The target is a site-specific integrase from an unclassified Bacillus, possibly just one domain of it. Its site is a largely helical surface with aromatic and aliphatic side chains, bordered by loops and charged residues.

Target sequence: MFLEKLFPHDKKLSIHTVKAYRSDAKTLLSFLTDHSLSFRDIGFPEVKAYNKFIKEKHPAKSSIRKLEVFRRVLDFGYETQFYKAHLSTWISKPISKKG

The binder is a 118-residue nanobody, numbered sequentially rather than by an antibody scheme.

Starting sequence: QVQLQESGGGLVQAGGSLRLSCAASGYTYDALFEGWYRQAPGKEREFVAAIAADGNSKYADSVKGRFTISRDNAKNTVYLQMNSLKPEDTAVYYCAALVFGEKLVVYWGQGTQVTVSS

Folding the sequences together gives this model.
């Protein structure tokens, strides 16, 4: 049985967060399709290419979120042995900012 | 509230076949990856097979040629066809999915027992 955490104050924020993550995942899927790539084809050159594409096309905040989604995809693929290499190590850690 | 439910486990003779199913239900469900893991008594959980949203699949070396993963998008169900079963395949089999739900999260099923007798 799955536990879902419902926070009434966070319902609006959760909906916006879900839309943002879904949009970020669709950006990755579109990139792969546009370059005639599949998930199986992702290696270090493709990680570098996507990292560059995102940083050139999007503002810093949006780039950080899109690359975090990519990192999670690469980490799951590594855990499931879909990828032999720990590809997410090529994605720079976000620059920490105090708000 | 995504739920994954495995079925199709049981007792089978060596050389036999089973088909495991992992049915997904929930308010919103999209997966980038789905996969199967197994855990035998006294051993660590190990990867068996995975399928990506684009249909590409990957298998552990120990099951290549014997197991086939497939996906029915209309039913939100992933299958593991297990042929030429060996006693070494005896384990609890878990399905897992990386899913766009309320957030990008890995969900796990509760597991189904597969027992292969010689």
């Amino acid at each position: 049985m799955f536990l879902e955490k419902l926070f009434p104050h966070d319902k609006k924020l959760s909906i916006h967060t879900v839309k943002a993550y879904r949009s970020d995942a669709k950006t990755l899927l579109s990139f792969l399709t546009d370059h005639s790539l599949s998930f199986r084809d992702i290696g270090f050159p493709e990680v570098k290419a996507y990292n560059k594409f995102i940083k050139e096309k999007h503002p810093a905040k949006s780039s950080i979120r899109k690359l975090e989604v990519f990192r999670r995809v690469l980490d799951f693929g590594y855990e499931t042995q879909f990828y032999k290499a720990h590809l997410s190590t090529w994605i720079s850690k976000p620059i920490s900012k105090k708000g | 509230q995504v739920q994954l439910q495995e079925s199709g486990g049981g007792l089978v003779q060596a050389g036999g076949s089973l088909r495991l199913s992992c049915a997904a239900s929930g308010y919103t469900y999209d997966a980038l990856f789905e996969g199967w893991y197994r855990q035998a008594p006294g051993k660590e959980r190990e990867f068996v097979a995975a399928i990506a949203a684009d249909g590409n699949s990957k298998y552990a070396d120990s099951v290549k040629g014997r197991f086939t993963i497939s996906r029915d998008n209309a039913k939100n169900t992933v299958y593991l066809q297990m042929n030429s079963l060996k006693p070494e395949d005896t384990a609890v089999y878990y399905c897992a999915a990386l899913v766009f739900g309320e957030k990008l999260v890995v969900y796990w099923g509760q597991g189904t027992q597969v027992t292969v007798s010689s």

At the outset, binder Phe33 in CDR1 sits among target Phe39, Val73, Phe76, Phe82 and Tyr83. CDR2 runs along target residues 38–40, while CDR3 lies against the helices. Every structure and binding outcome here is predicted, not measured. Each variant is built on and compared with the incumbent, the best design so far.

## Variant 1: A52P and F100I

With A52P in CDR2 and F100I in CDR3, the modelled interaction gets stronger. Binder Pro52 keeps alanine's contacts with target Phe39 and Phe82, and its ring may stiffen the loop. Binder Ile100 touches target Tyr21 and Arg22, where phenylalanine touched Arg22 and Ala25. The pose shifts, and neither swap can be credited alone. Both carry forward.

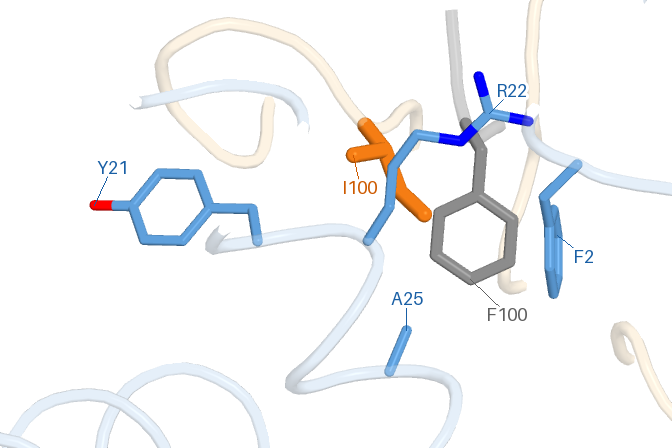
F100I beside target Tyr21, Arg22 and Ala25, with the old side chain gray, the new one orange and target residues blue. Here and below, any dashes link polar atoms that lie close in one sampled model; a bond that most other predictions lack is treated as absent in the text.

## Variant 2: Y29F and P52I

Combining Y29F in CDR1 with P52I makes the modelled interaction much weaker, and no reliable pose emerges. Binder Tyr29 only grazed target Lys5, whereas Pro52 rested on target Phe39 and Phe82. A branched isoleucine may fit poorly there.

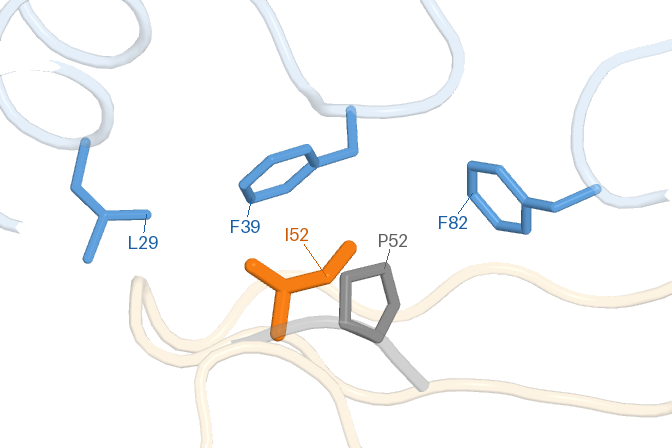
P52I near target Leu29, Phe39 and Phe82.

## Variant 3: D30W, L98I and E102L

D30W in CDR1, with L98I and E102L in CDR3, weakens the modelled interaction. As the pose shifts, binder position 30 loses its salt bridge to target Arg22 and meets Leu29 instead. Binder Ile98 keeps target Phe76 but loses Arg72 and Val73, and position 102 trades target Leu13 and Thr17 for Ser14. Any of these changes could contribute.

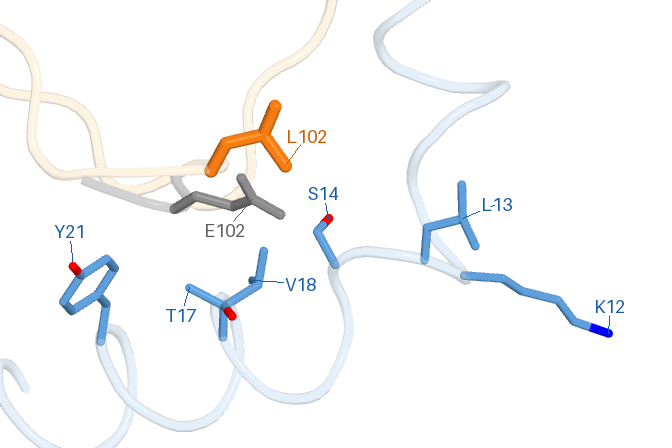
E102L near target Leu13, Ser14 and Thr17.

## Variant 4: A31Y and P52W

The modelled interaction weakens sharply with A31Y in CDR1 and P52W, leaving the binder's placement uncertain. Binder Ala31 barely reached target Phe2. Both swaps add bulk, and tryptophan plausibly overfills proline's space against target Phe39 and Phe82.

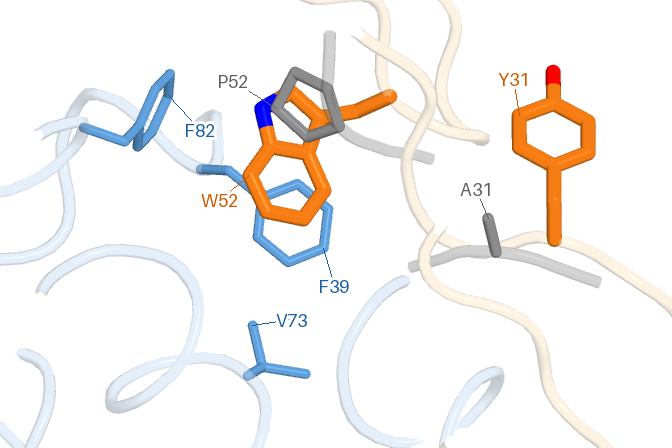
P52W and A31Y with target Phe39, Val73 and Phe82.

## Variant 5: Y29F

Y29F alone leaves the modelled interaction about the same. Binder position 29 loses its faint touch on target Lys5, while framework Tyr37 gains a hydrogen bond to target Thr80. The Tyr29 hydroxyl seems dispensable, which points to P52I as the trouble in variant 2. The incumbent stays.

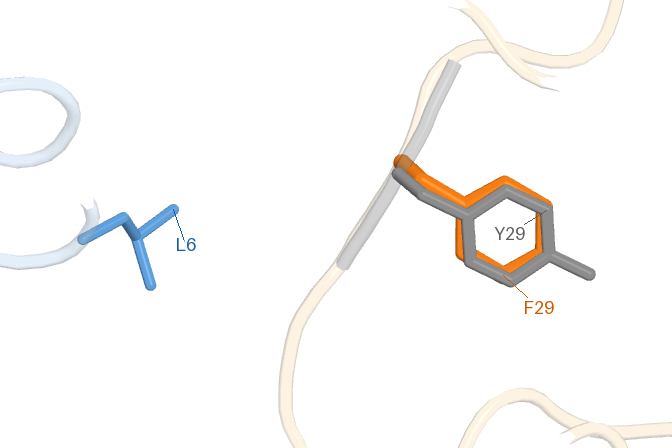
Y29F near target Leu6.

## Variant 6: P52Q and E102H

P52Q together with E102H gives a far weaker modelled interaction, without a trustworthy pose. Glutamine brings a flexible polar chain to where proline met target Phe39 and Phe82, and histidine replaces the acid that lay against target Leu13 and Thr17. Their effects cannot be separated.

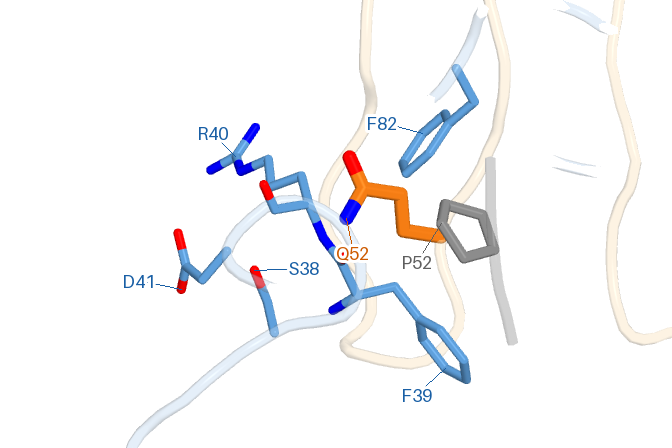
P52Q laid onto the earlier pose, near target Phe39, Arg40 and Phe82.

## Variant 7: T28Y and I100Y

Introducing T28Y in CDR1 and I100Y makes the modelled interaction weaker. Binder Thr28 skimmed target Lys5 and Leu6, and tyrosine finds no steady partner. In a shifted pose, binder Tyr100 keeps target Tyr21 and Arg22 and adds Ala25. The contacts do not explain the decline.

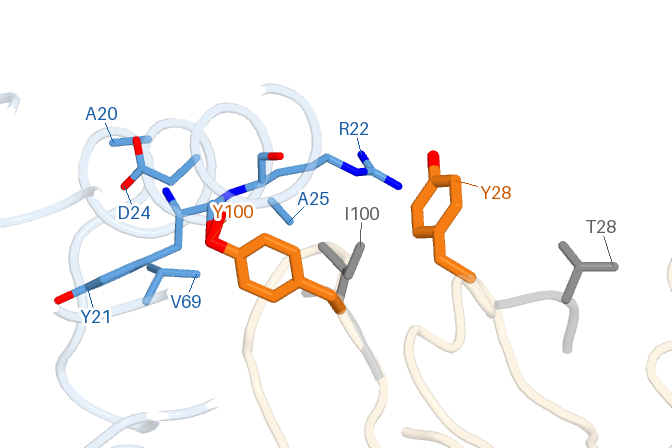
I100Y and T28Y with target Tyr21, Arg22 and Ala25, the old binder laid onto the new pose.

## Variant 8: P52M

On its own, P52M weakens the modelled interaction. Methionine still reaches target Phe39 and Phe82, and binder Tyr37 gains a hydrogen bond to target Thr80, but binder Asn56 comes off target Arg40. Given the other swaps here, proline's compactness and rigidity probably matter more than hydrophobicity alone.

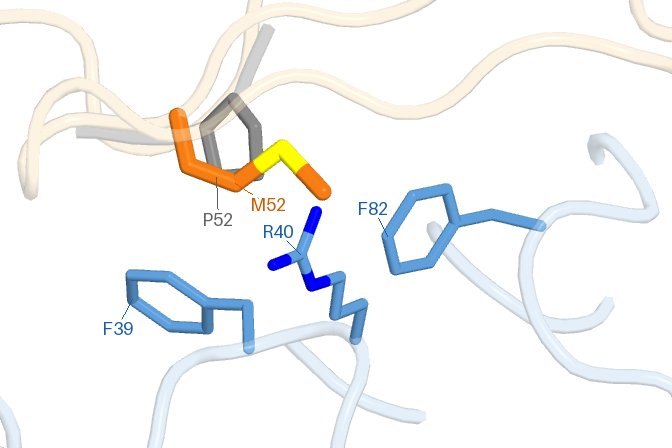
P52M beside target Phe39, Arg40 and Phe82.

## Variant 9: D54I and N56Y

A weaker modelled interaction follows D54I and N56Y, both in CDR2. Binder Asp54 lay against target Ser38 and Phe39, hydrogen bonding to the Phe39 backbone. Isoleucine's side chain cannot make that bond and meets target Leu29 instead. Binder Tyr56 keeps target Arg40 but loses Ser38. The pose shifts, parting binder Phe33 from target Val73 and Pro52 from target Phe82, which suggests CDR2 has lost an anchor.

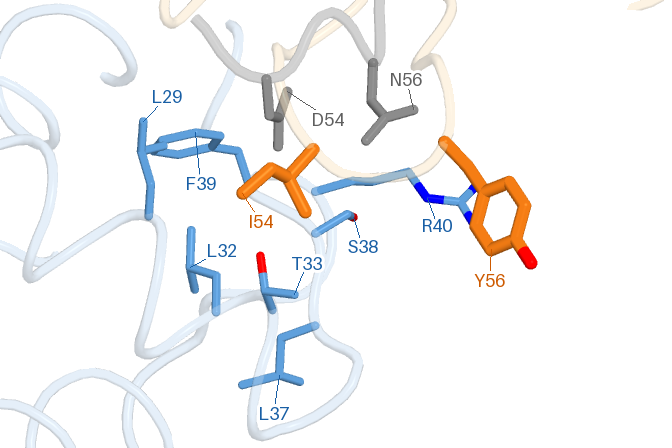
D54I and N56Y near target Leu29, Ser38, Phe39 and Arg40.

## Variant 10: N56S and V105W

With N56S and the CDR3 swap V105W, the modelled interaction strengthens. Binder Asn56 leaned on target Ser38 and Arg40; the shorter serine keeps Arg40 and hydrogen bonds to the backbone of target Phe39 and Arg40. Binder position 105 has no steady target contact before or after. Serine is the likelier cause, though it is not tested alone. Both swaps join the incumbent.

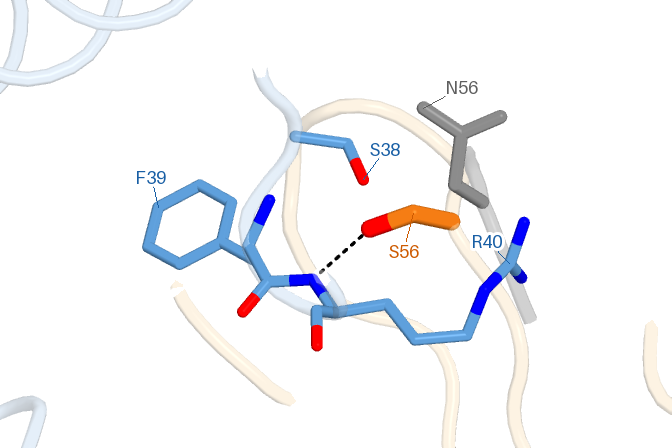
N56S beside target Ser38, Phe39 and Arg40.

## Variant 11: T28Y and V106W

Pairing T28Y with V106W in CDR3 greatly weakens the modelled interaction, and no dependable pose remains. Binder Thr28 only brushed target Leu3, Lys5 and Leu6, while Val106 sat on target Phe76. Tryptophan may be too large there, although T28Y could share the blame.

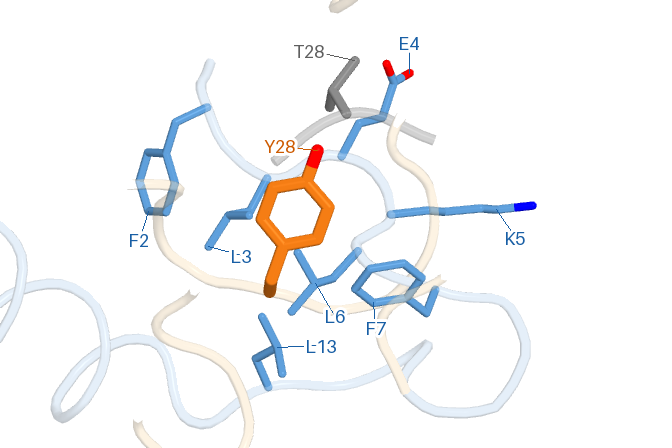
T28Y laid onto the earlier pose, near target Leu3, Lys5 and Leu6.

## Variant 12: Y29D

Y29D by itself makes the modelled interaction far weaker, with no convincing placement of the binder. The swap replaces an aromatic ring with a short acid, but binder Tyr29 hardly touched target Leu3, so its contacts cannot account for the drop.

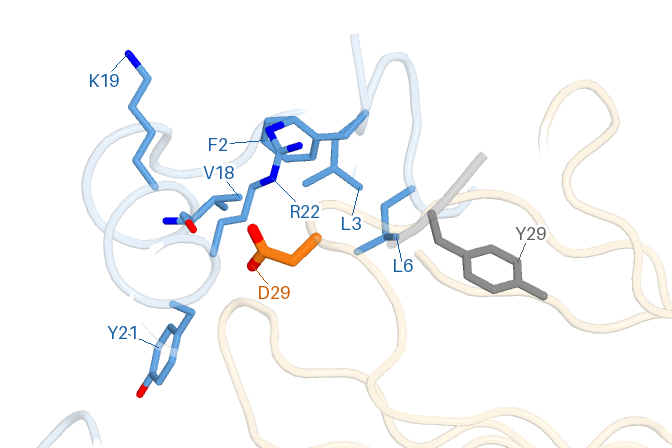
Y29D laid onto the earlier pose, near target Phe2, Leu3 and Leu6.

## Variant 13: D54M and E102Y

Under D54M and E102Y, the modelled interaction becomes much weaker. Binder Met54 gives up the bond to the target Phe39 backbone and moves to target Leu29 and Leu32. Binder Tyr102 loses glutamate's bond to the target Ser14 backbone and only grazes Leu13 and Val18. The shifted pose also breaks the bond from binder Ser56 to target Phe39. Hydrophobic contact seems a poor substitute for these polar links.

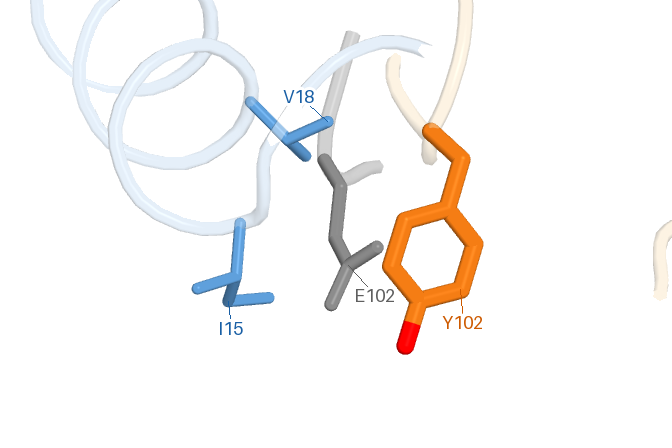
E102Y near target Ile15 and Val18, the old binder laid onto the new pose.

## Variant 14: A53I

After A53I in CDR2, the modelled interaction is essentially unchanged. Isoleucine presses against target Leu29 and Phe39, which alanine barely reached. However, binder Leu32 leaves target Ala25, and binder Tyr37 loses its bond to the target Thr80 backbone. Gains and losses may cancel, and the swap is not kept.

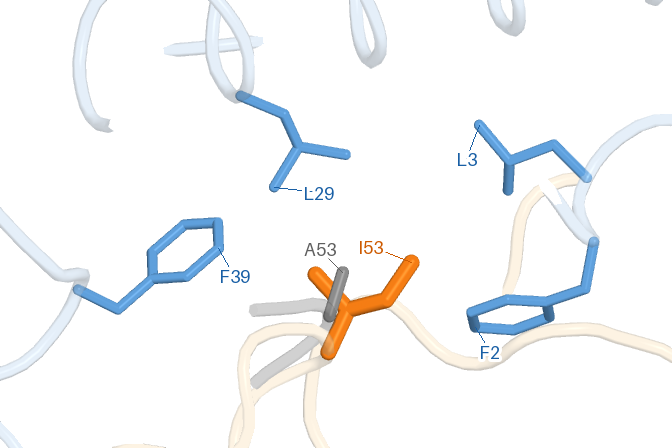
A53I beside target Leu29 and Phe39.

## Variant 15: V106T

V106T makes the modelled interaction stronger. Threonine has nearly valine's shape, so it keeps the contact with target Phe76 while adding a hydrogen bond to target Arg72. A hydroxyl plausibly suits this boundary between aromatic and charged surface. The swap carries forward.

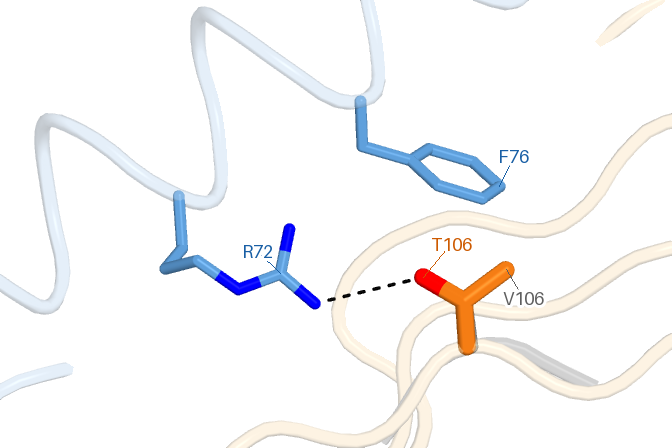
V106T with target Arg72 and Phe76.

## Variant 16: L98I

Tested alone, L98I yields a weaker modelled interaction. Binder Leu98 touched target Arg72, Val73 and Phe76, and isoleucine loses Val73, as in variant 3. The two side chains are isomers, so the likely issue is shape: isoleucine branches closer to the backbone.

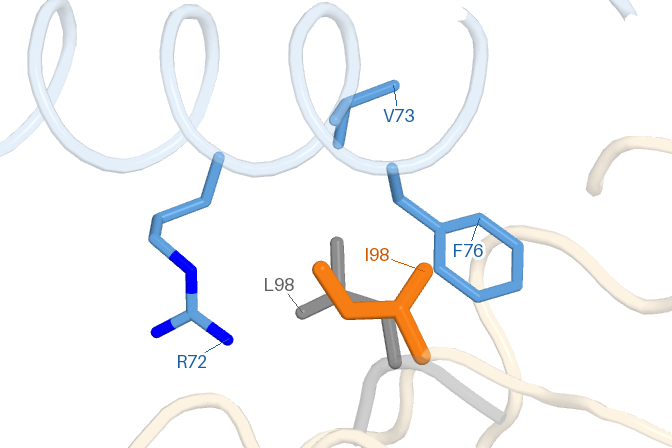
L98I beside target Arg72, Val73 and Phe76.

## Variant 17: Y29D, S57T and G101A

Y29D, S57T in CDR2 and G101A in CDR3 together strengthen the modelled interaction. Binder Asp29 has no steady contact, Thr57 keeps serine's backbone hydrogen bond to target Arg40, and Ala101, like glycine, only skims the surface around target Val18.

The larger changes come with a shift in pose. Binder Ile100 gains a backbone hydrogen bond to target Arg22, and binder Glu102 gains a salt bridge to target Lys12 and a backbone bond with Leu13. Binder Leu104 leaves target Val69 and Arg72. Alanine may favor this arrangement by restricting the loop, but no swap is isolated. All three carry forward, including Y29D, whose effect evidently depends on its context.

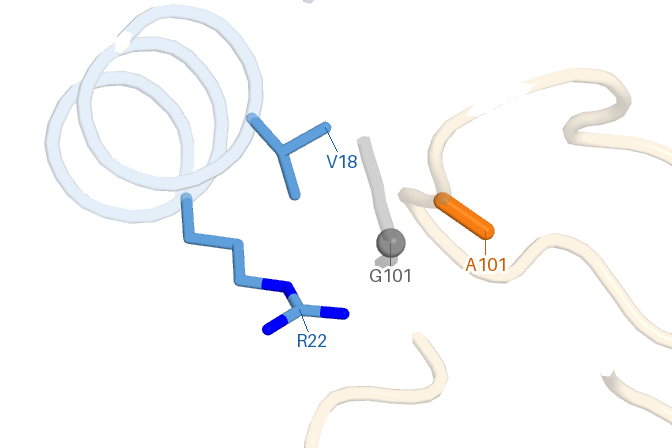
G101A near target Val18 and Arg22, the old binder laid onto the new pose.

## Variant 18: D54L and W105L

The modelled interaction is far weaker with D54L and W105L, and the pose cannot be assigned reliably. Leucine removes the binder Asp54 side chain that bonded to the target Phe39 backbone. It also replaces binder Trp105, which by now lies across target Tyr21, Val69 and Arg72. Either loss could matter.

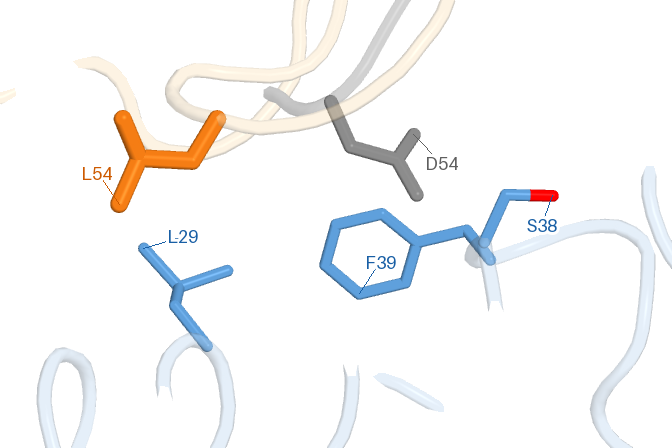
D54L near target Leu29, Ser38 and Phe39.

## The resulting design

Variant 17 is the overall best, carrying Y29D, A52P, N56S, S57T, F100I, G101A, V105W and V106T. Its modelled interaction is far stronger than the starting design's, and its interface is predicted with confidence.

Final sequence: QVQLQESGGGLVQAGGSLRLSCAASGYTDDALFEGWYRQAPGKEREFVAAIPADGSTKYADSVKGRFTISRDNAKNTVYLQMNSLKPEDTAVYYCAALVIAEKLWTYWGQGTQVTVSS

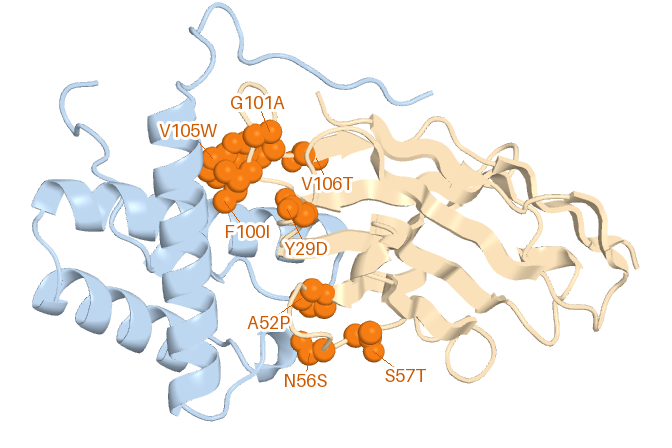
The final complex, with the target pale blue, the binder pale orange and side chains that differ from the start as orange spheres.

## What this target wants

The predictions favor a well-fitted hydrophobic center. Binder Phe33, never swapped, sits among the target's aromatic rings. Compact Pro52 meets target Phe39 and Phe82, and Leu98 reaches target Val73 and Phe76. Framework Tyr37 and Phe47 cover target Thr80.

Around that center, they favor short polar side chains, with binder Asp54 and Ser56 bonding to the target backbone at Phe39 and Arg40. In CDR3, they favor Ile100 against target Tyr21 and Arg22, acidic Glu102 beside target Lys12, and broad Trp105 across target Tyr21, Val69 and Arg72. Most of these preferences rest on combined swaps. Threonine at binder position 106 helps on its own, though the final pose retains only its contact with target Phe76.

The predictions argue against side chains larger than proline at binder position 52, isoleucine at 98 and, less directly, hydrophobic replacements for Asp54, loss of the acid at 102 or great bulk at 106. On this surface, matching shape and preserving polar links appear to count for more than adding size.